Our starting design was a 69-residue minibinder of three helices, modelled with its first and third lying against the target, a four helix bundle protein from Sandaracinus amylolyticus. Every structure and change in binding here came from computation, with nothing measured at the bench.

The target sequence was MSGNEGVLDVEVVAERAVARLGENAERLRTRSRWLADQVERAAGSLLLNLGEQRHNARGNRRLRLETAAGSASELRSALRFARLYRHLDAAVCEEIDRDLDRVLAMIWRMRRRCGA

The binder began as GEAEANREIYRLVDQALDELDAGDPRAALRTARELRAAEERALARFGPEMARDQLPHIDRVIERLERQV

Predicted complex (target, then binder):
Amino acid sequence: MSGNEGVLDVEVVAERAVARLGENAERLRTRSRWLADQVERAAGSLLLNLGEQRHNARGNRRLRLETAAGSASELRSALRFARLYRHLDAAVCEEIDRDLDRVLAMIWRMRRRCGA
Amino acid sequence: GEAEANREIYRLVDQALDELDAGDPRAALRTARELRAAEERALARFGPEMARDQLPHIDRVIERLERQV
């Protein structure tokens, strides 16, 4: 089997996590408008920076990855809040969190390659 | 200000969940009560806008924890 069949691109995993957040956005907003705004901002930042790092051949690629990692971490913190207060179902929060953990692991490996 | 109040609330949420994950619902209950006090202060200071009325939600958390201890 080719090496790509069992490995997803970081953007694909991040897009899946953000799509799940989007499916739950109205439920979250009716329970905490403030938290929903934080999630929306961090989700946009995550996808924007992961997309832009592909086009920064040498310059700011590492910075873009660091910013994306920060956004993913912010989303994980927001999910912990939503889980405790039950603004979202625990299973939904855990599903999204697993994807964000994978994104962070992927970013960590990508940063190592940039920092050589 | 409001940003500082939100950061404190986030910290307490993280603490309560960490205590639950460690199997310590008594500690989590103490933290949830502190969290309720922080939410109550935020409501009193910044008003009852929909994003600020979290007391019903934290009260349910406390009730669930009280049944576990």

From binder helix 1, Ile9, Tyr10, Val13 and Leu17 covered a hydrophobic patch formed by the target's Trp34, Phe81 and Leu84, while Asp14 and Asp18 paired with target Arg80. Binder Leu35 and Glu39, from helix 2, reached target Tyr85, and helix 3 ran past the target's Arg31, Arg86 and His87. Mutations were always in the binder, and each mutant was built on the best design so far, the current lead.

The mutant p.Leu20Glu+p.Gln54His was predicted to bind more avidly than the starting design. In helix 1, Leu20 had made no lasting contact, whereas Glu20 formed a salt bridge with target Arg86. In helix 3, Gln54 had touched the target's Arg31, Tyr85 and His87; His54 instead hydrogen-bonded to Ser32 and leaned against Trp34. Either mutation could have been responsible, and both were carried forward.

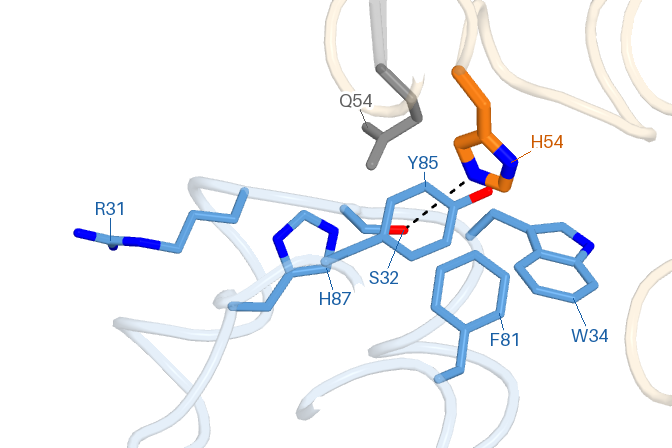
The p.Gln54His site with target Arg31, Ser32, Trp34, Tyr85 and His87, showing the old side chain in gray, the new in orange and the target in blue. Each close-up shows one of several predicted models, with close polar atoms joined by dashes; the description keeps to bonds found in a majority of the models.

In helix 2, p.Glu39Tyr was computed to be roughly affinity-neutral. Tyrosine hydrogen-bonded to target Tyr85 just as glutamate had, suggesting that this bond did not need a charge. Contacts elsewhere came and went, and the current lead kept Glu39.

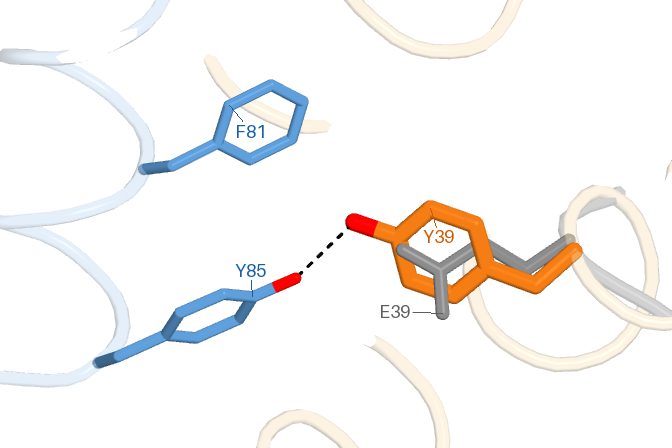
The p.Glu39Tyr site with target Phe81 and Tyr85, the old binder superimposed on the new pose.

For p.Leu17Ala, the predicted result was a loss of binding relative to the current lead. Leucine had reached from helix 1 to the target's Arg80, Arg83 and Leu84, while alanine only grazed Arg80 and Leu84. Arginine has a hydrocarbon stalk beneath its charge, and leucine probably helped by covering those stalks along with Leu84.

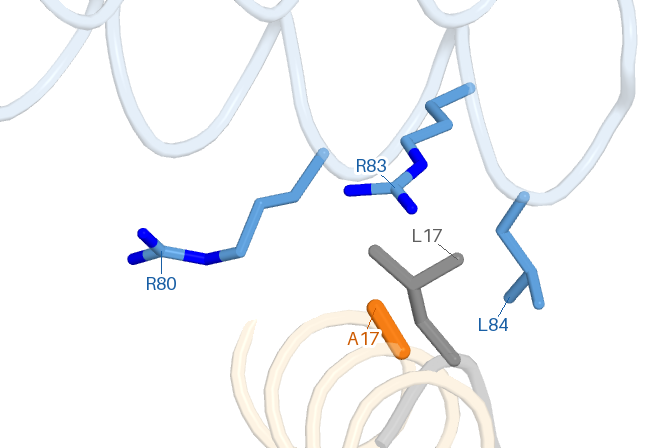
The p.Leu17Ala site with target Arg80, Arg83 and Leu84.

Modelled binding under p.Ala16Gly was impaired. Alanine's methyl group had rested against target Leu84, and glycine had nothing to put there. Glycine also tends to loosen a helix, but with several other contacts rearranging, the cause was uncertain. Ala16 stayed.

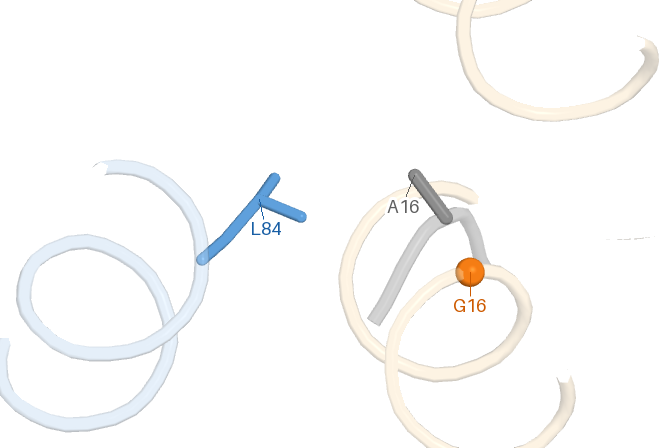
The p.Ala16Gly site with target Leu84.

The p.Gln15Arg mutant was expected to bind more tightly than the current lead. Neither side chain at this helix 1 position kept contact with the target, so local contacts did not explain the gain. Over in helix 3, binder Asp53 acquired hydrogen bonds to the backbone of target Arg33 and Trp34, perhaps through a small shift in pose. This mutant became the current lead.

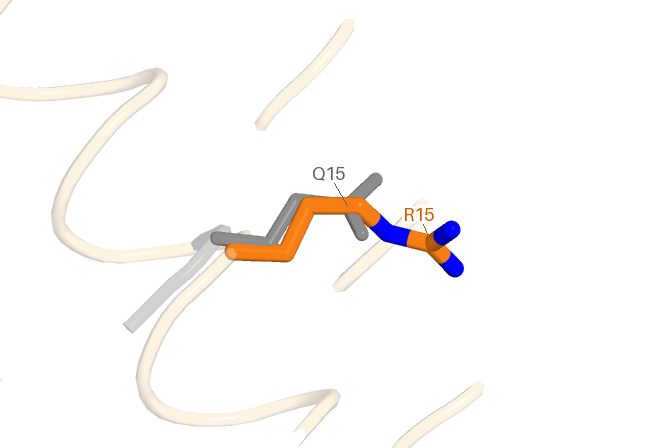
The p.Gln15Arg site, with no target residue near enough to be drawn.

Engineered into helix 3, p.Asp53Glu+p.His54Ser greatly loosened predicted binding. In the current lead, Asp53 had hydrogen-bonded to target Ser32 and the neighbouring backbone, while His54 had nestled among the target's Phe81, Tyr85 and His87, hydrogen-bonding to His87. The mutant could not be placed reliably on the target, and this pair alone could not tell us which mutation mattered.

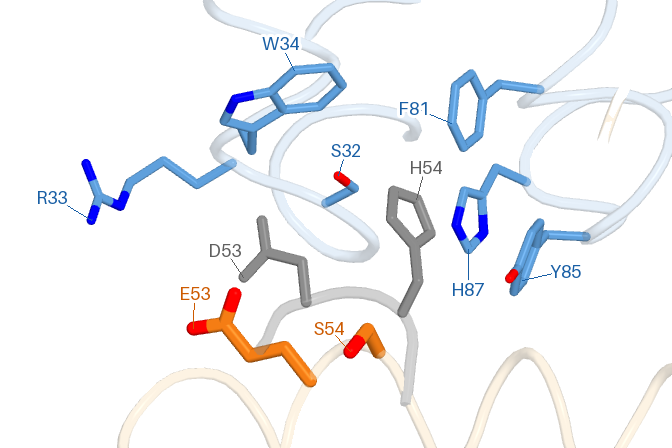
The p.Asp53Glu+p.His54Ser mutant superimposed on the earlier pose, with target Ser32, Arg33, Trp34, Phe81, Tyr85 and His87.

The binder with p.Asp21Gln+p.Leu35Val was expected to bind far less avidly than the current lead. Neutral Gln21 gave up aspartate's salt bridge to target Arg83, and the shorter Val35 scarcely reached target Tyr85, which leucine had touched. Binder Glu20 also lost its bridge to target Arg86. Lost charge pairing and looser packing were both plausible causes.

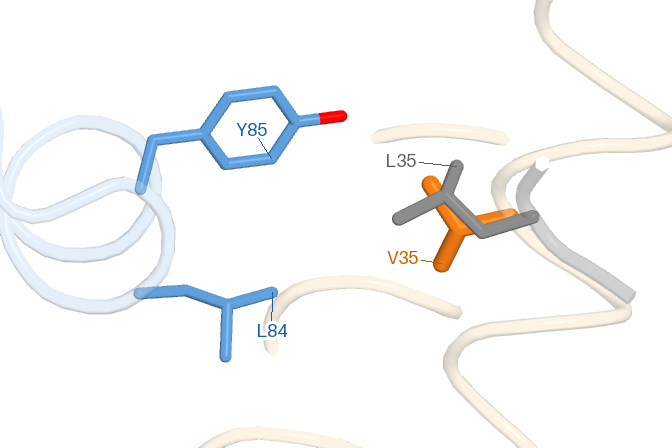
The p.Leu35Val site with target Leu84 and Tyr85.

The pair p.Asp14Tyr+p.Glu49Trp was computed to be strongly affinity-reducing. Asp14 had held target Arg80 by a salt bridge and a hydrogen bond involving the backbone; tyrosine merely lay against it and hydrogen-bonded to target Ser77. In helix 3, Glu49 had paired with target Arg33 and touched Trp34, while tryptophan found no steady partner. Removing acids opposite arginines probably hurt, though their shares could not be separated.

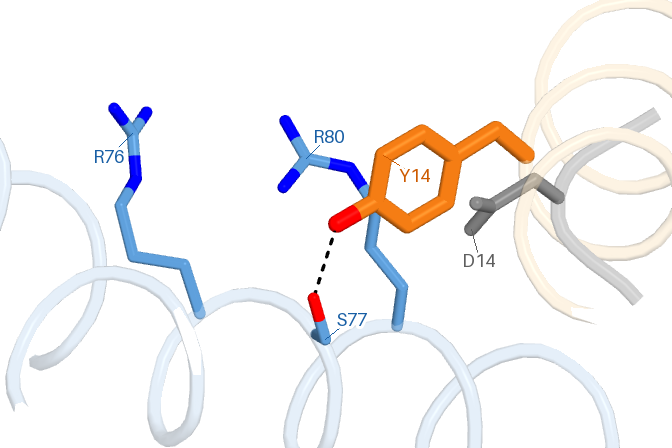
The p.Asp14Tyr site with target Arg76, Ser77 and Arg80.

For p.His54Ser alone, the prediction was a large loss of binding. Histidine's ring had fitted among the target's Phe81, Tyr85 and His87, whereas serine only brushed Trp34 and Tyr85. Helix 1 lost contacts too. Serine can hydrogen-bond, but it was apparently too small to fill this aromatic recess.

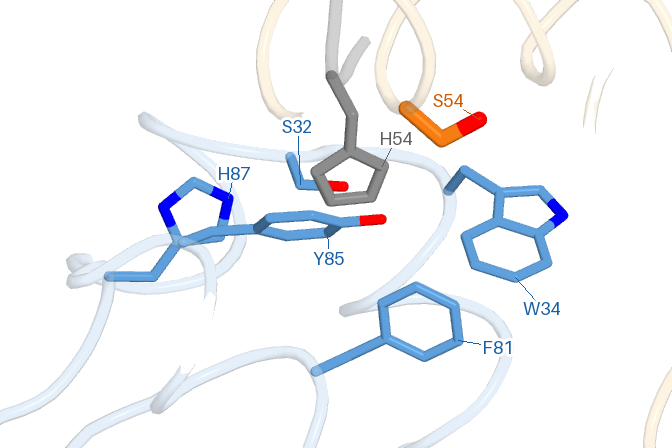
The p.His54Ser site with target Ser32, Trp34, Phe81, Tyr85 and His87.

Predicted binding under p.Asp53Tyr was severely impaired, and no trustworthy pose emerged. Aspartate's compact carboxylate is well suited to accepting hydrogen bonds from a serine and from backbone amides, as the target offered at Ser32, Arg33 and Trp34. A bulky, neutral ring presumably could not reproduce that fit.

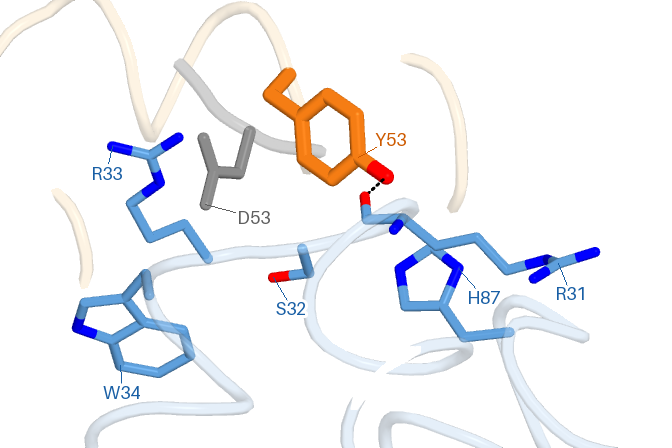
The p.Asp53Tyr site with target Arg31, Ser32, Arg33, Trp34 and His87.

The p.Asp14Glu mutant was expected to bind much less tightly than the current lead. Glutamate kept the salt bridge to target Arg80, but the backbone hydrogen bond disappeared, as did the links from binder Glu20 to target Arg86 and binder Asp53 to target Trp34. Charge alone was evidently insufficient, and the extra methylene may have nudged the binder out of register.

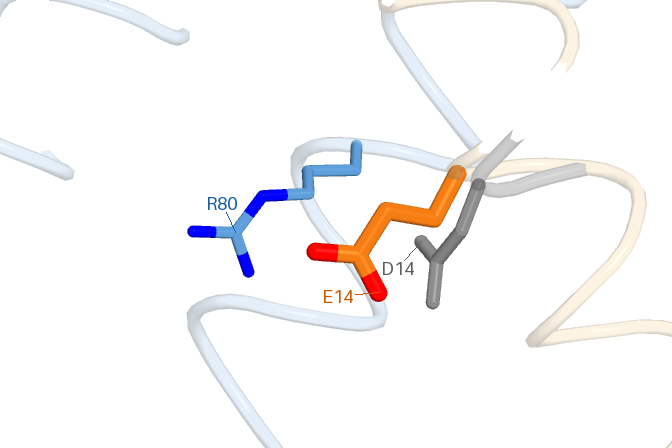
The p.Asp14Glu site with target Arg80.

Introduced together, p.Ala16Gly+p.Glu20Ile roughly preserved predicted binding. Gly16 again lost touch with target Leu84, and Ile20 traded the salt bridge to target Arg86 for a glancing contact with Leu84. Binder Asp53 lost its bonds to the target backbone as well. The contacts did not explain this tolerance, but it suggested that neither Ala16 nor Glu20 was indispensable. The current lead stood.

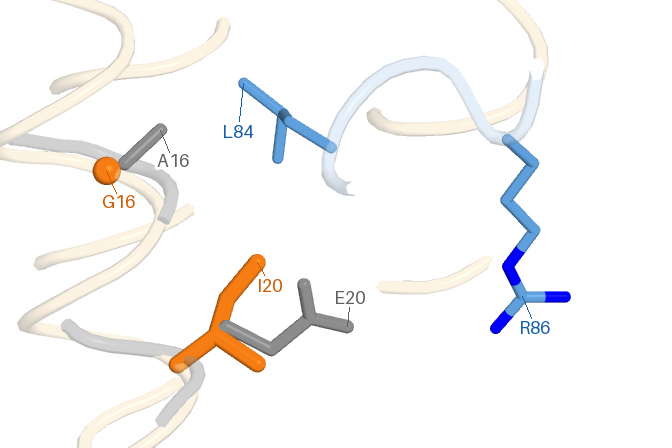
The p.Ala16Gly+p.Glu20Ile sites with target Leu84 and Arg86.

The binder with p.Tyr10Leu+p.Asp14Glu was predicted to bind far less avidly than the current lead. Leu10 lay against target Trp34 and Phe81, as tyrosine had. Glu14 kept the bridge to target Arg80 and reached Ser77, but again lacked the backbone hydrogen bond. Since p.Asp14Glu alone had caused a large loss, we learned little about position 10.

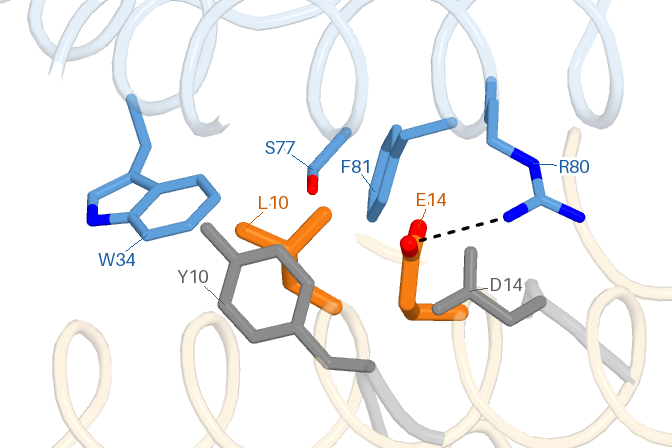
The p.Tyr10Leu+p.Asp14Glu sites with target Trp34, Ser77, Arg80 and Phe81.

In helix 3, p.Val61Thr was computed to reduce affinity sharply. Valine had sat against target Leu84 and Tyr85; threonine stayed with Leu84 and hydrogen-bonded to its backbone, but lost Tyr85. The two side chains have nearly the same shape, so the likely cost was putting a hydroxyl where a methyl suited the hydrophobic surface.

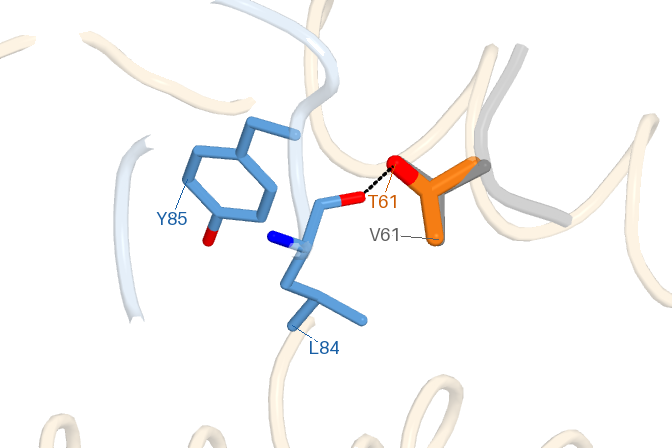
The p.Val61Thr site with target Leu84 and Tyr85.

For p.Ile9His+p.Val13Ile, the predicted result was weaker binding than the current lead. His9 touched target Phe81 as isoleucine had, and Ile13 added target Tyr85 to valine's contacts with Phe81 and Leu84. However, binder Glu39 lost its hydrogen bond to Tyr85, and Asp53 its backbone bonds. Added polarity at 9 or crowding at 13 could have been to blame.

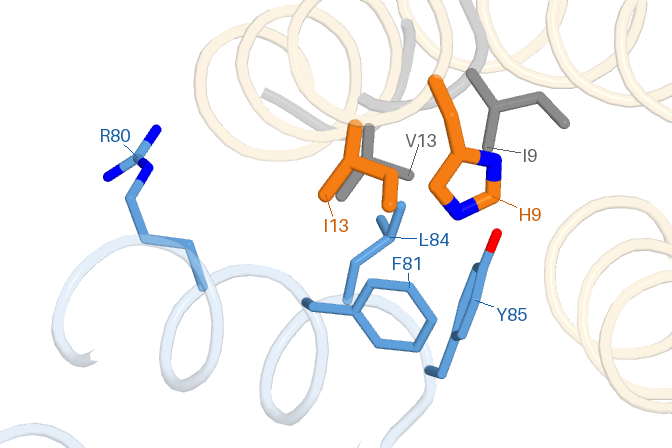
The p.Ile9His+p.Val13Ile sites with target Arg80, Phe81, Leu84 and Tyr85.

Modelled binding under p.Val13Thr was impaired. Threonine met target Phe81 and Leu84 just as valine had, so the contacts alone gave no explanation. A hydroxyl buried against these nonpolar side chains probably paid for shedding water and got little back.

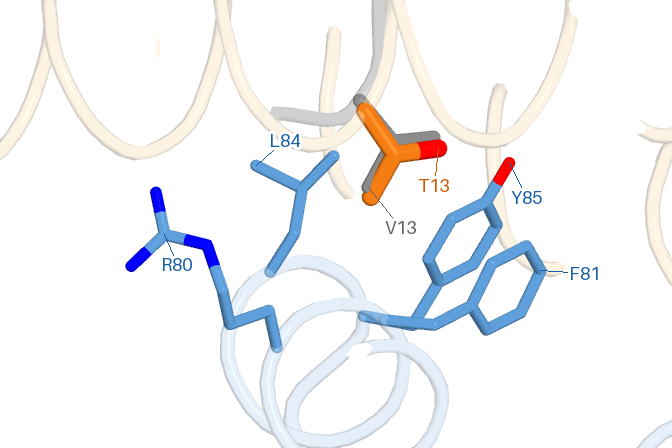
The p.Val13Thr site with target Arg80, Phe81, Leu84 and Tyr85.

The p.Asp53Ser+p.Arg64Lys mutant was expected to bind far less tightly than the current lead. Ser53 gave up aspartate's hydrogen bonds and only skimmed target Arg31. Further along helix 3, Arg64 had hydrogen-bonded to the backbone of target Leu84 and lain against Arg86; lysine lost both interactions but kept the positive charge near Arg86. The loss fitted the sensitivity of position 53, though lysine may have contributed.

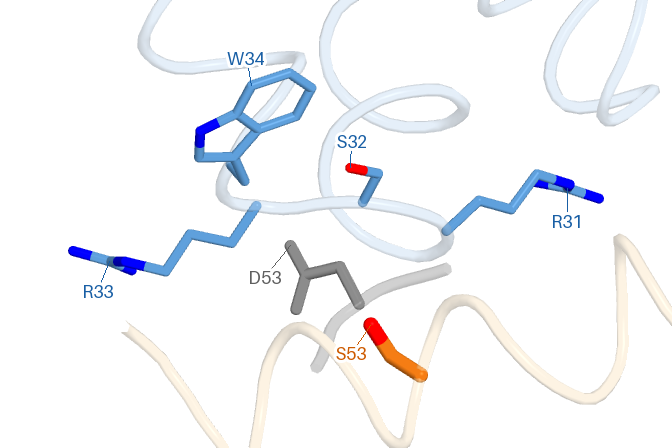
The p.Asp53Ser site with target Arg31, Ser32, Arg33 and Trp34.

The best design overall therefore carried p.Gln15Arg+p.Leu20Glu+p.Gln54His. Its interface was modelled with confidence, and it was predicted to bind better than the starting design.

Its sequence was GEAEANREIYRLVDRALDEEDAGDPRAALRTARELRAAEERALARFGPEMARDHLPHIDRVIERLERQV

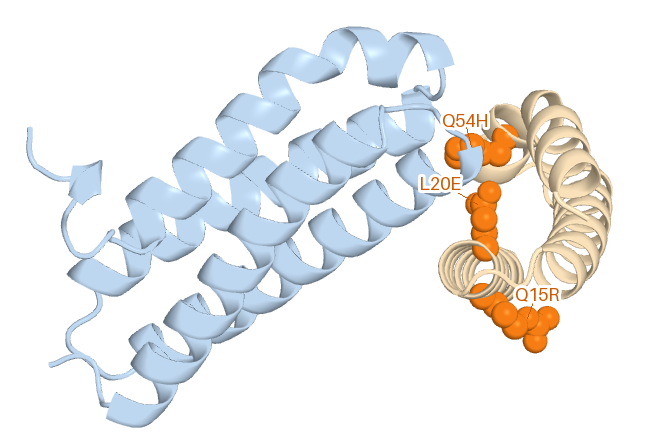
The final complex, with the target pale blue, the binder pale orange and side chains that differ from the start as orange spheres.

So what did this target want? The predictions favored a close, nonpolar fit over its Phe81, Leu84 and Tyr85, with binder valines at 13 and 61 and leucine at 17, and a histidine ring at 54 among the target's aromatics. Around that core, they favored short aspartates at binder position 14, facing target Arg80, and at 53, facing target Ser32 and the adjoining backbone. Arg15 helped for reasons that remained unclear. Binder Asp21, Leu35, Glu49 and Arg64 seemed worth keeping, though none was tested alone, while 39 accepted tyrosine and 16 and 20 tolerated a joint change.

The predictions argued against putting hydroxyls into the hydrophobic core, shrinking positions 17 or 54, and replacing Asp14 or Asp53, even with a residue as similar as glutamate.